# Designing a minibinder for a Legionella DUF4760 protein

A binder for this site on a DUF4760 domain-containing protein from Legionella must cover exposed aromatic and aliphatic side chains while accommodating the lysines and arginines among them. The effects described here, structures and outcomes alike, come from computational prediction and may not match real binding.

Target sequence: MSNFLIGLFTLTGTLSGIWLKDYLEHKTSRLNSLKQKAIATYILCNHLRKALIVQQIVCKGIIEDPNYNYAQLKQDRPDTVLEDLEKMEILIVENFSNLYEDFLQFNSMIISHYRYLLRIMSNKQQISVNTDELKTEIDSYESQMTRLTNNLNQKLKEQFINRPDIYPNFYRYKAAVISFWQNFFKKDFN

Starting binder: MPRPTDEQVEMIVNDLFDRLEERQRENGRFVTREDIQEVLDEIFPDYSDIVSEEQFEPLRAYMLS

Predicted structure:
């Protein structure tokens, strides 16, 4: 049992955002809150980045050798990039409209990068251009993807996930409300 | 209706926040704008002999702003 579990855990050793997303959704079913939707969006964002990193590795292998065997890298990894982008858009439109412009930049970058990588994989026997230029362009896309991922995830963390819990600060909010209403009655002329 | 005293204001707001805290405990989530609105609607009749609707409205507007 434990050797089998260790082997299964190692085989899935990059516990994907999907598994973490499913775990968080089950644990928080009674707490349908904005924080949990932000965590789900954060996980989808990282899952997309990781999926494209795997495709980058595949494409770099193909550029070096058109007969590069990548079947093991793609094992048990269905291509869900466009589906995950759609899920992210729905979450952001419904819950985080102030992040929609940041999402549009992320979405455009992911789609452009994804299509570029698919063209390399589809045309592997016809690669005749400078292989260093192809690798440099993949690295340029990866750098932009990382920047946009970090920007979106940092805003999700700062504004929604790590937002100070107002529950422990009811004392300060209550004091402000008391002061406001008392002062209202003290300022009661014309 | 005469103005409520500072002590009456504190009493009403303390009760208001006790009810908000209870809702957080019962619902297992942060108090929402809708919770604040519901508690304000629930609490006003309990104190209508102390504060008129016109006197209560600034509190409602402040908390829902």
């Amino acid at each position: 049992m434990s050797n089998f579990l260790i082997g299964l855990f190692t085989l899935t050793g990059t516990l994907s955002g999907i598994w973490l997303k499913d775990y968080l959704e089950h644990k928080t079913s009674r707490l349908n809150s904005l924080k949990q939707k932000a965590i789900a969006t954060y996980i989808l964002c990282n899952h997309l980045r990781k999926a494209l990193i795997v495709q980058q590795i595949v494409c770099k292998g193909i550029i070096e050798d058109p007969n590069y065997n990548y079947a093991q890298l793609k094992q048990d990894r269905p291509d869900t990039v466009l589906e995950d982008l759609e899920k992210m858009e729905i979450l952001i439109v419904e819950n985080f409209s102030n992040l929609y412009e940041d999402f549009l930049q992320f979405n455009s970058m992911i789609i452009s990068h994804y299509r570029y990588l698919l063209r390399i994989m589809s045309n592997k026997q016809q690669i005749s251009v400078n292989t260093d230029e192809l690798k440099t362009e993949i690295d340029s896309y990866e750098s932009q993807m990382t920047r946009l991922t970090n920007n979106l995830n940092q805003k999700l963390k700062e504004q929604f996930i790590n937002r100070p819990d107002i529950y422990p600060n009811f004392y300060r909010y209550k004091a402000a409300v008391i002061s406001f209403w008392q002062n209202f009655f003290k300022k009661d002329f014309n | 209706m005469p103005r409520p005293t500072d002590e009456q204001v504190e009493m009403i707001v303390n009760d208001l926040f006790d009810r908000l805290e209870e809702r957080q405990r019962e619902n297992g989530r942060f108090v929402t704008r809708e919770d604040i609105q519901e508690v304000l609607d629930e609490i006003f009749p309990d104190y209508s002999d102390i504060v008129s609707e016109e006197q209560f409205e600034p509190l409602r507007a402040y908390m829902l702003s």

The 65-residue binder initially rests mainly against the target's Phe170 to Lys186 stretch, using helices 1 and 3 and its N-terminal loop. Each mutant is built on and compared with the baseline, the best design so far. All replacements are in the binder.

## The loops and helix 3

The mutant with Arg3 to Lys and Gln55 to Met looks like a worse binder than the baseline in the prediction. Arg3 in the N-terminal loop hydrogen-bonds to the backbone of target Phe185, while Gln55 in helix 3 lies against that residue and bonds through its own backbone to target Trp181. The mutant has no reliable pose to show what changes.

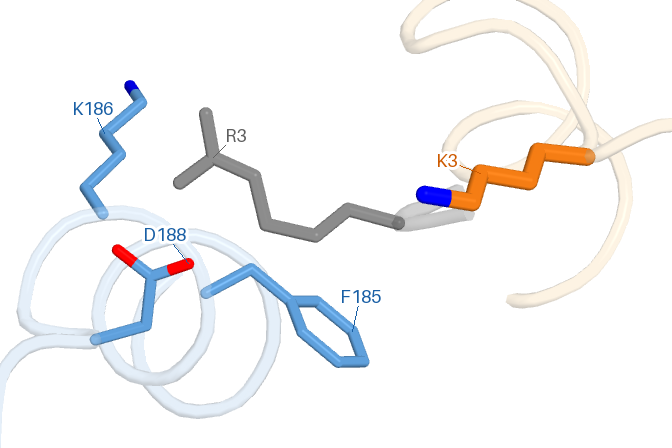
Arg3 to Lys overlaid on the baseline pose near target Phe185 and Lys186, with the old side chain gray, the new one orange and target residues blue. Throughout, dashed lines are the polar contacts of just the one model drawn; only those that persist from model to model count as bonds in the text.

After Phe30 to Pro and Gln55 to Met, the binder is predicted to lose affinity. Loop residue Phe30 touches target Asp165 and Tyr167 in the baseline, and the mutant's placement is uncertain. Met55 is common to both mutants, which makes it a suspect, though it is never tested alone.

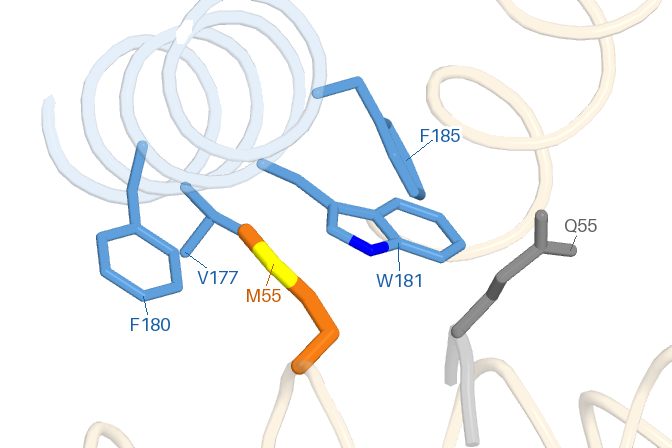
Gln55 to Met overlaid on the baseline pose near target Trp181 and Phe185.

## The length of helix 1

When Arg25 to Ile and Asp49 to Asn are applied, modelled contact with the target strengthens. Neither original residue has a steady partner. Ile25 in helix 1 now settles against target Ile39 and Tyr42, a hydrophobic surface that plausibly suits it better than arginine, while loop residue Asn49 only grazes target Leu73.

The pose also shifts: binder Asp18 forms a salt bridge with target Arg49, binder Glu21 hydrogen-bonds to target Tyr42, and binder Arg19 comes near the like charge of target Lys50. Both replacements enter the baseline.

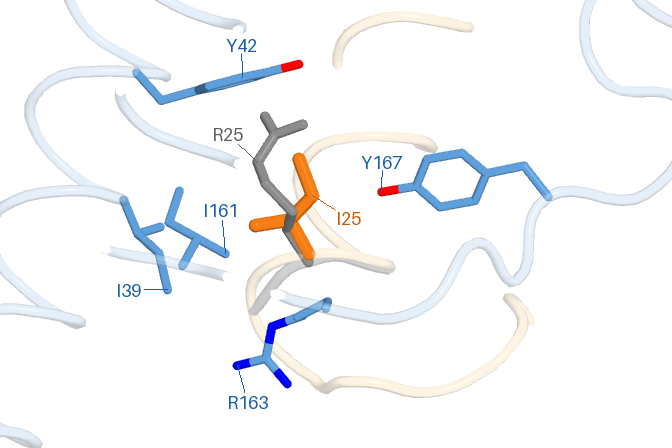
Arg25 to Ile near target Ile39, Tyr42 and Ile161, with the old binder overlaid on the new pose.

The Asn14 to Tyr and Tyr47 to Arg mutant looks like a much worse binder in the model. Asn14 in helix 1 hydrogen-bonds to target Lys174, whereas Tyr47 in helix 2 has no consistent partner. A bulky ring may disrupt that bond, but no dependable pose is available to check.

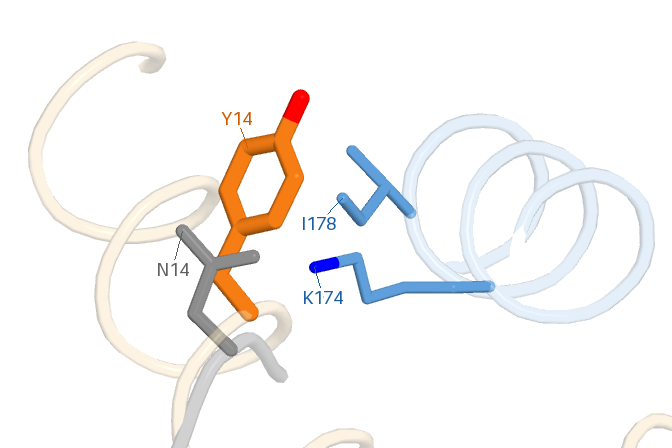
Asn14 to Tyr overlaid on the baseline pose beside target Lys174 and Ile178.

After Asp18 to Asn and Leu59 to Tyr, the binder is expected to show a large loss in affinity. Asn18 lacks the charge that pairs with target Arg49, and Tyr59 may crowd target Trp181, where the helix 3 leucine fits. Either could contribute, and the pose is unresolved.

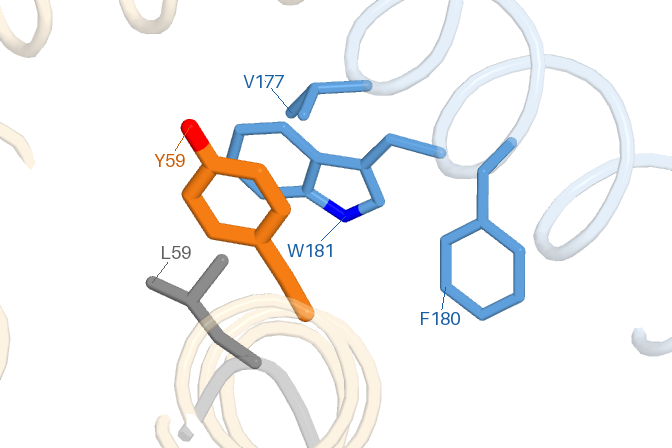
Leu59 to Tyr near target Val177, Phe180 and Trp181.

With Arg3 to Leu and Arg19 to Tyr, predicted binding stays about the same. Leu3 gives up target Phe185 for Phe189, and Tyr19 in helix 1 rests against target Lys50, removing the like-charge pairing. Gains and losses may cancel, and the baseline stands.

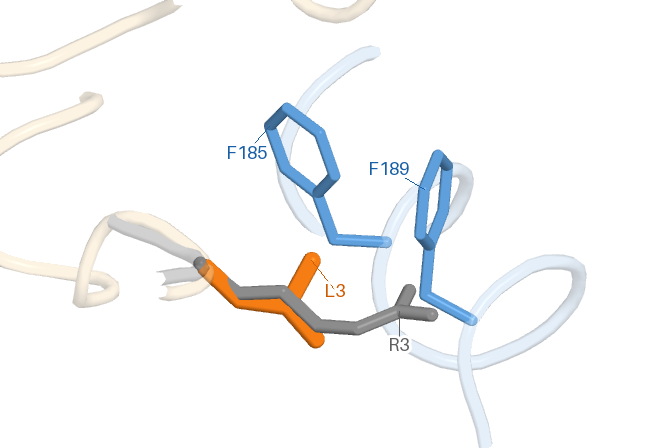
Arg3 to Leu near target Phe185 and Phe189, with the old binder overlaid on the new pose.

The Glu7 to Asp and Gln8 to Tyr mutant looks like a better binder in the prediction. Early in helix 1, Asp7 keeps the salt bridge to target Lys60 and also touches target Ile57. Gln8 has no steady partner, but Tyr8 lies against target Ile57 and Leu73 and hydrogen-bonds to target Tyr68. A ring with a polar tip seems well matched to this mixed surface. Both replacements are carried forward.

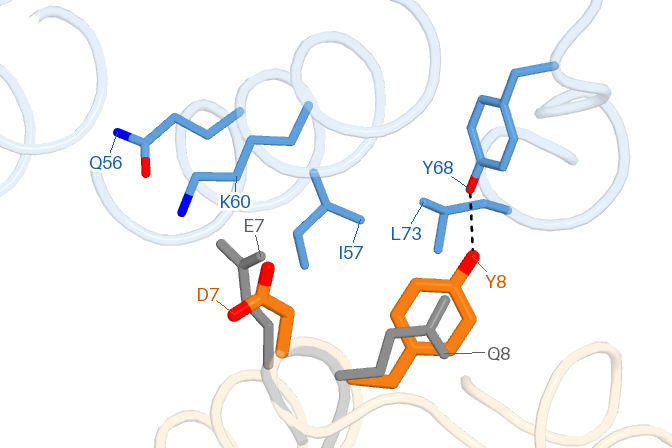
Glu7 to Asp and Gln8 to Tyr near target Ile57, Lys60, Tyr68 and Leu73.

After Phe17 to Met and Phe30 to Pro, the binder shows a predicted gain in affinity. Met17, midway along helix 1, retains target Tyr173, Lys174 and Val177 but loses Phe170. Pro30 gives up the contact that Phe30 now makes with target Ile166. These contacts do not explain the gain, although flexible methionine may fit more comfortably. Both join the baseline, so Pro30 is acceptable in this setting.

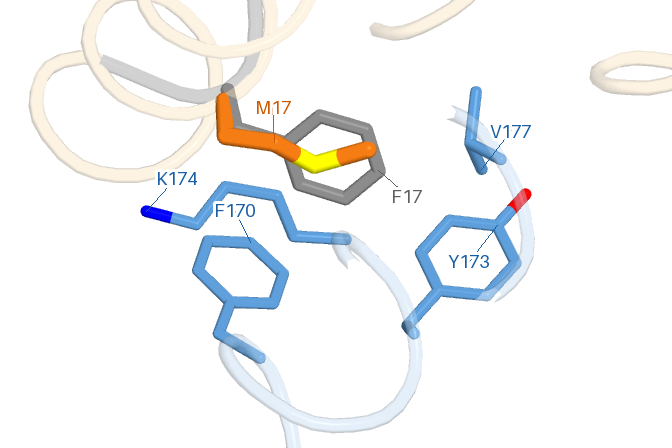
Phe17 to Met among target Phe170, Tyr173, Lys174 and Val177.

## The aromatic face and its polar borders

When Arg3 to Lys and Met63 to His are applied, modelled binding weakens sharply. Arg3 currently touches target Phe185 and Phe189, and Met63 in helix 3 covers target Tyr173 and Val177. Polar histidine may suit that patch poorly, but the pose is uncertain and Lys3 could contribute too.

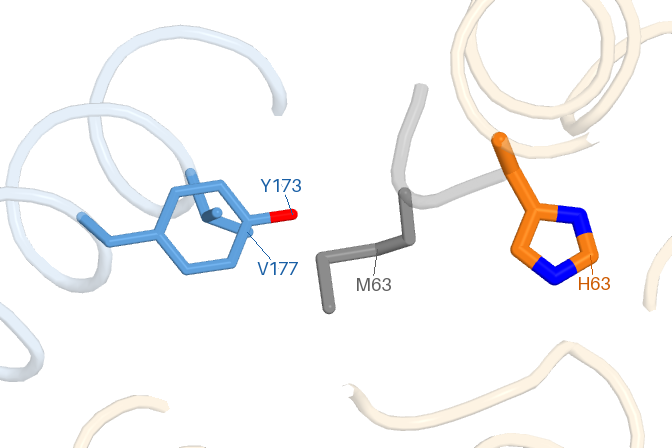
Met63 to His overlaid on the baseline pose beside target Tyr173 and Val177.

The Asp15 to Asn and Glu21 to Leu mutant is predicted to be a far worse binder. Asn15 still touches target Lys50 but loses the salt bridge. Leu21 keeps target Phe170 while losing the hydrogen bond to target Tyr42 and the salt bridge to target Lys157. The pose shifts and binder Tyr8 lets go of target Ile57 and Tyr68, suggesting that these acids help position helix 1.

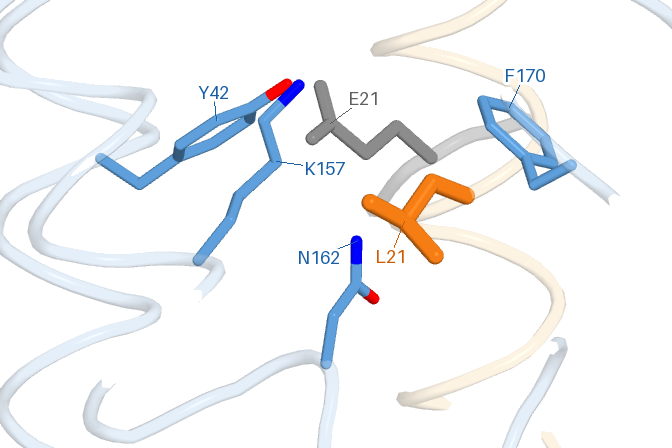
Glu21 to Leu near target Tyr42, Lys157 and Phe170.

After Arg3 to Glu and Asp46 to Ser, expected affinity is roughly level with the baseline. Glu3 still touches target Phe185 but loses the hydrogen bond and the contact with target Phe189. Ser46 in helix 2 keeps the bond to target Arg77, which uses the binder's backbone and so presumably tolerates a new side chain. Neither is retained.

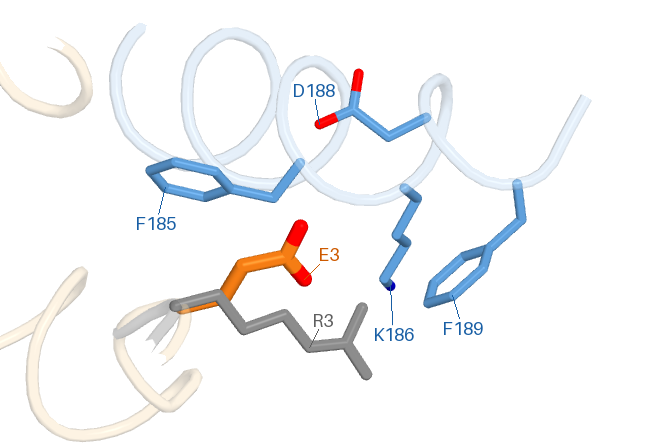
Arg3 to Glu near target Phe185, Lys186 and Phe189.

With Val13 to Ala and Glu22 to Asp, predicted binding weakens greatly. Val13 nestles among target Val177, Ile178 and Trp181, while Glu22 lies along target Tyr42 and Ile43 and hydrogen-bonds to target Asn46. Shortening these helix 1 side chains may leave a cavity and put the bond out of reach, though the model cannot place the mutant reliably.

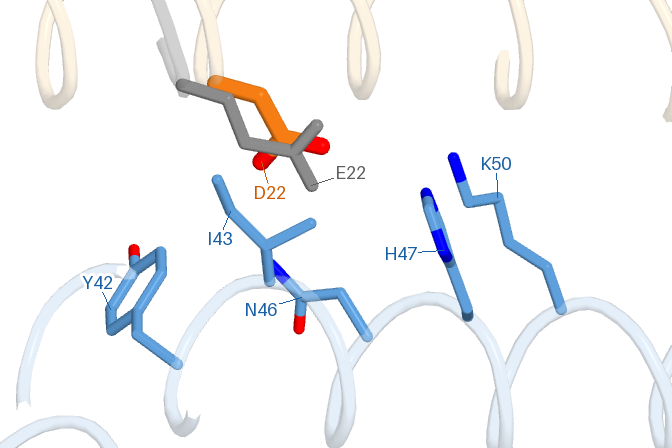
Glu22 to Asp near target Tyr42, Ile43 and Asn46.

The Tyr8 to Gln and Asn49 to Asp mutant looks like a much worse binder in the model. Gln8 keeps target Ile57 but loses Leu73 and Tyr68. Asp49 touches target Gln72 without the hydrogen bond that Asn49 now donates to its backbone, a role a carboxylate cannot fill. These reversions support the value of Tyr8 and Asn49 without separating their effects.

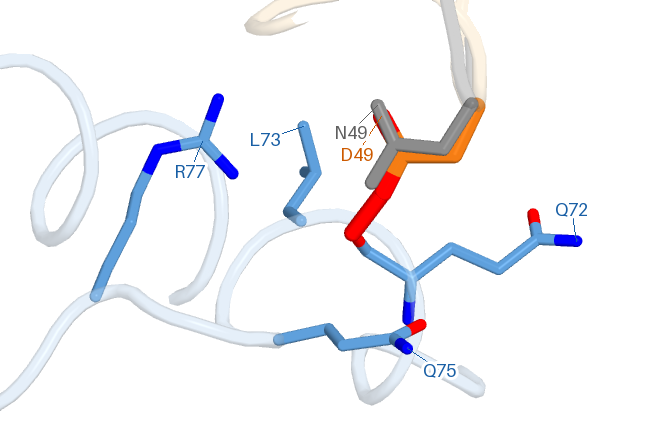
Asn49 to Asp near target Gln72, Leu73 and Arg77.

After Asp6 to Glu and Gly28 to Arg, the binder is expected to lose much of its affinity. Asp6, at the start of helix 1, meets target Gln182 and forms a salt bridge with target Lys186; loop residue Gly28 has no steady partner. Glutamate may misplace the charge, or arginine may strain the loop, but no trustworthy pose emerges.

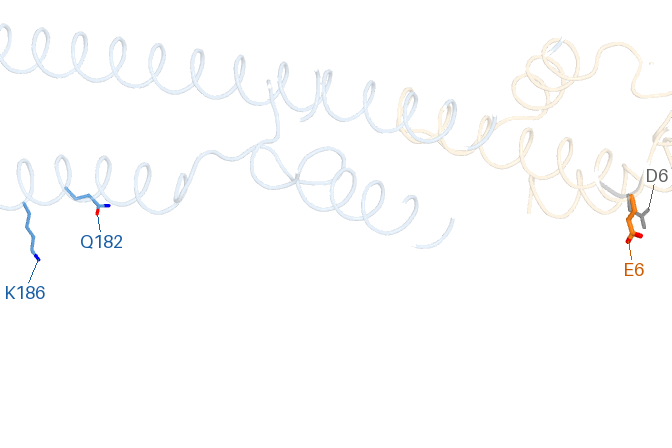
Asp6 to Glu beside target Gln182 and Lys186.

## Side-chain fit along helices 1 and 3

When Arg19 to Gln and Tyr62 to Glu are applied, modelled binding weakens sharply. Gln19 only brushes target Lys50. Glu62 in helix 3 leaves target Val177 and Phe180 for Tyr173, and in the shifted pose binder Tyr8 loses target Ile57 and Tyr68. Since an earlier mutant tolerates losing Arg19, exchanging a ring for a charge on a hydrophobic patch is the likelier cause.

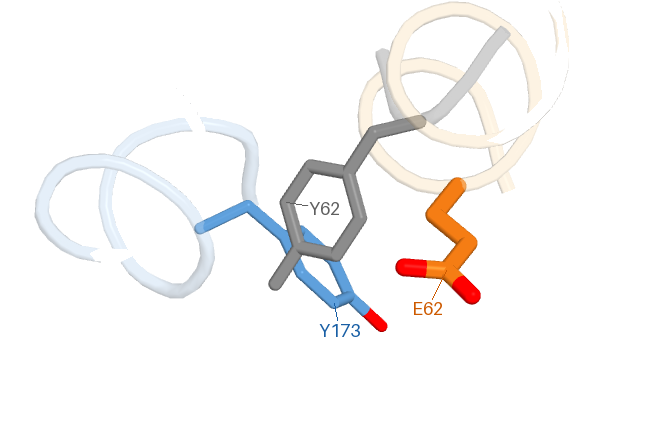
Tyr62 to Glu near target Tyr173, with the old binder overlaid on the new pose.

The Met11 to Ala and Met17 to Phe mutant is predicted to be a far worse binder. Met11 in helix 1 spans target Ile53, Val54, Ile57 and Leu73, whereas Ala11 scarcely reaches Ile57. Phe17 regains target Phe170. The uncovered aliphatic patch probably matters, though the reversion at 17 may also cost something.

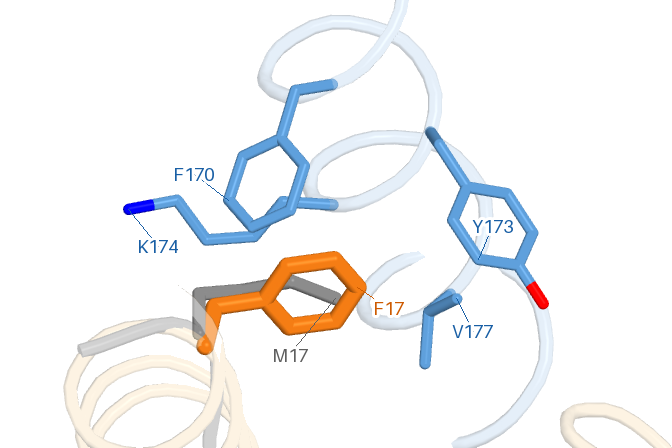
Met17 to Phe among target Phe170, Tyr173, Lys174 and Val177.

After Asp15 to Glu and Ile25 to Lys, the binder shows a large predicted loss in affinity. Asp15 pairs with target Lys50, and Ile25 now sits among target Ile39, Tyr42, Lys157 and Ile161. Lysine would bring positive charge into a mostly hydrophobic spot beside another lysine. This is a plausible cause, but the pose is unresolved and Glu15 may also fit poorly.

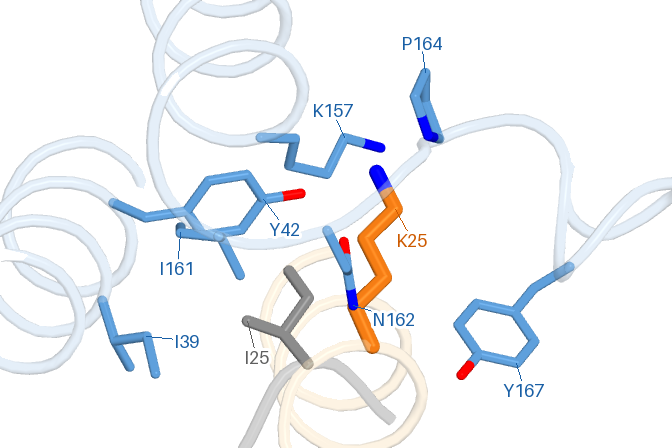
Ile25 to Lys overlaid on the baseline pose near target Ile39, Tyr42, Lys157 and Ile161.

With Glu22 to Tyr and Tyr62 to Trp, predicted binding weakens greatly. Tyr22 may disturb the hydrogen bond to target Asn46, and Trp62 may be too large for the space beside target Val177 and Phe180. Without a dependable pose, both explanations are tentative.

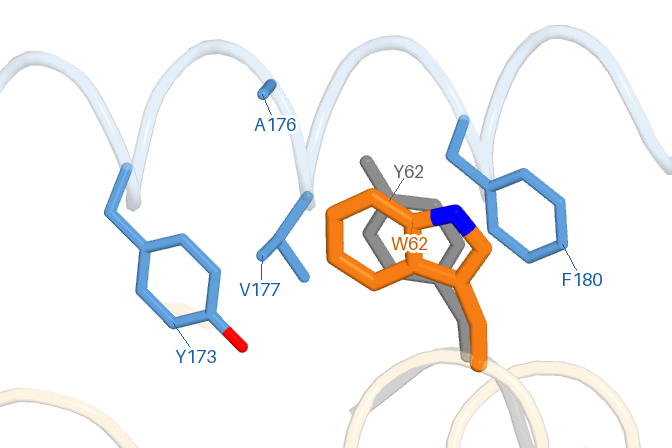
Tyr62 to Trp overlaid on the baseline pose near target Tyr173, Val177 and Phe180.

## The interface as a whole

The best design carries Asp7, Tyr8, Met17, Ile25, Pro30 and Asn49. It is predicted to bind far better than the starting design, with a confidently modelled interface.

Its sequence: MPRPTDDYVEMIVNDLMDRLEERQIENGRPVTREDIQEVLDEIFPDYSNIVSEEQFEPLRAYMLS

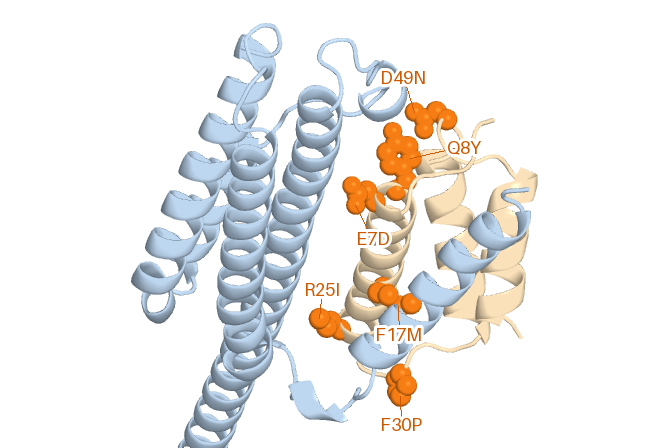
The final complex, with the target pale blue, the binder pale orange and side chains that differ from the start shown as orange spheres.

Because replacements come in pairs, preferences at single positions are inferences. The predictions favor close-fitting, largely nonpolar side chains over three target patches. Binder Val13, Met17, Leu59, Tyr62 and Met63 cover the face from target Tyr173 to Trp181. Binder Tyr8 and Met11 cover the patch around target Ile57 and Leu73, and binder Ile25 meets target Ile39, Tyr42 and Ile161.

Around these patches, the predictions favor binder acids Asp6, Asp15, Asp18 and Glu21 opposite target Lys186, Lys50, Arg49 and Lys157, respectively, with hydrogen bonds from binder Asn14, Glu22 and Asn49. Binder positions 3, 19 and 46 appear to allow some variation. The changes to avoid are shrinking the hydrophobic anchors, putting charges or oversized rings in their place, and neutralizing or resizing the acids that already meet a partner among these target residues.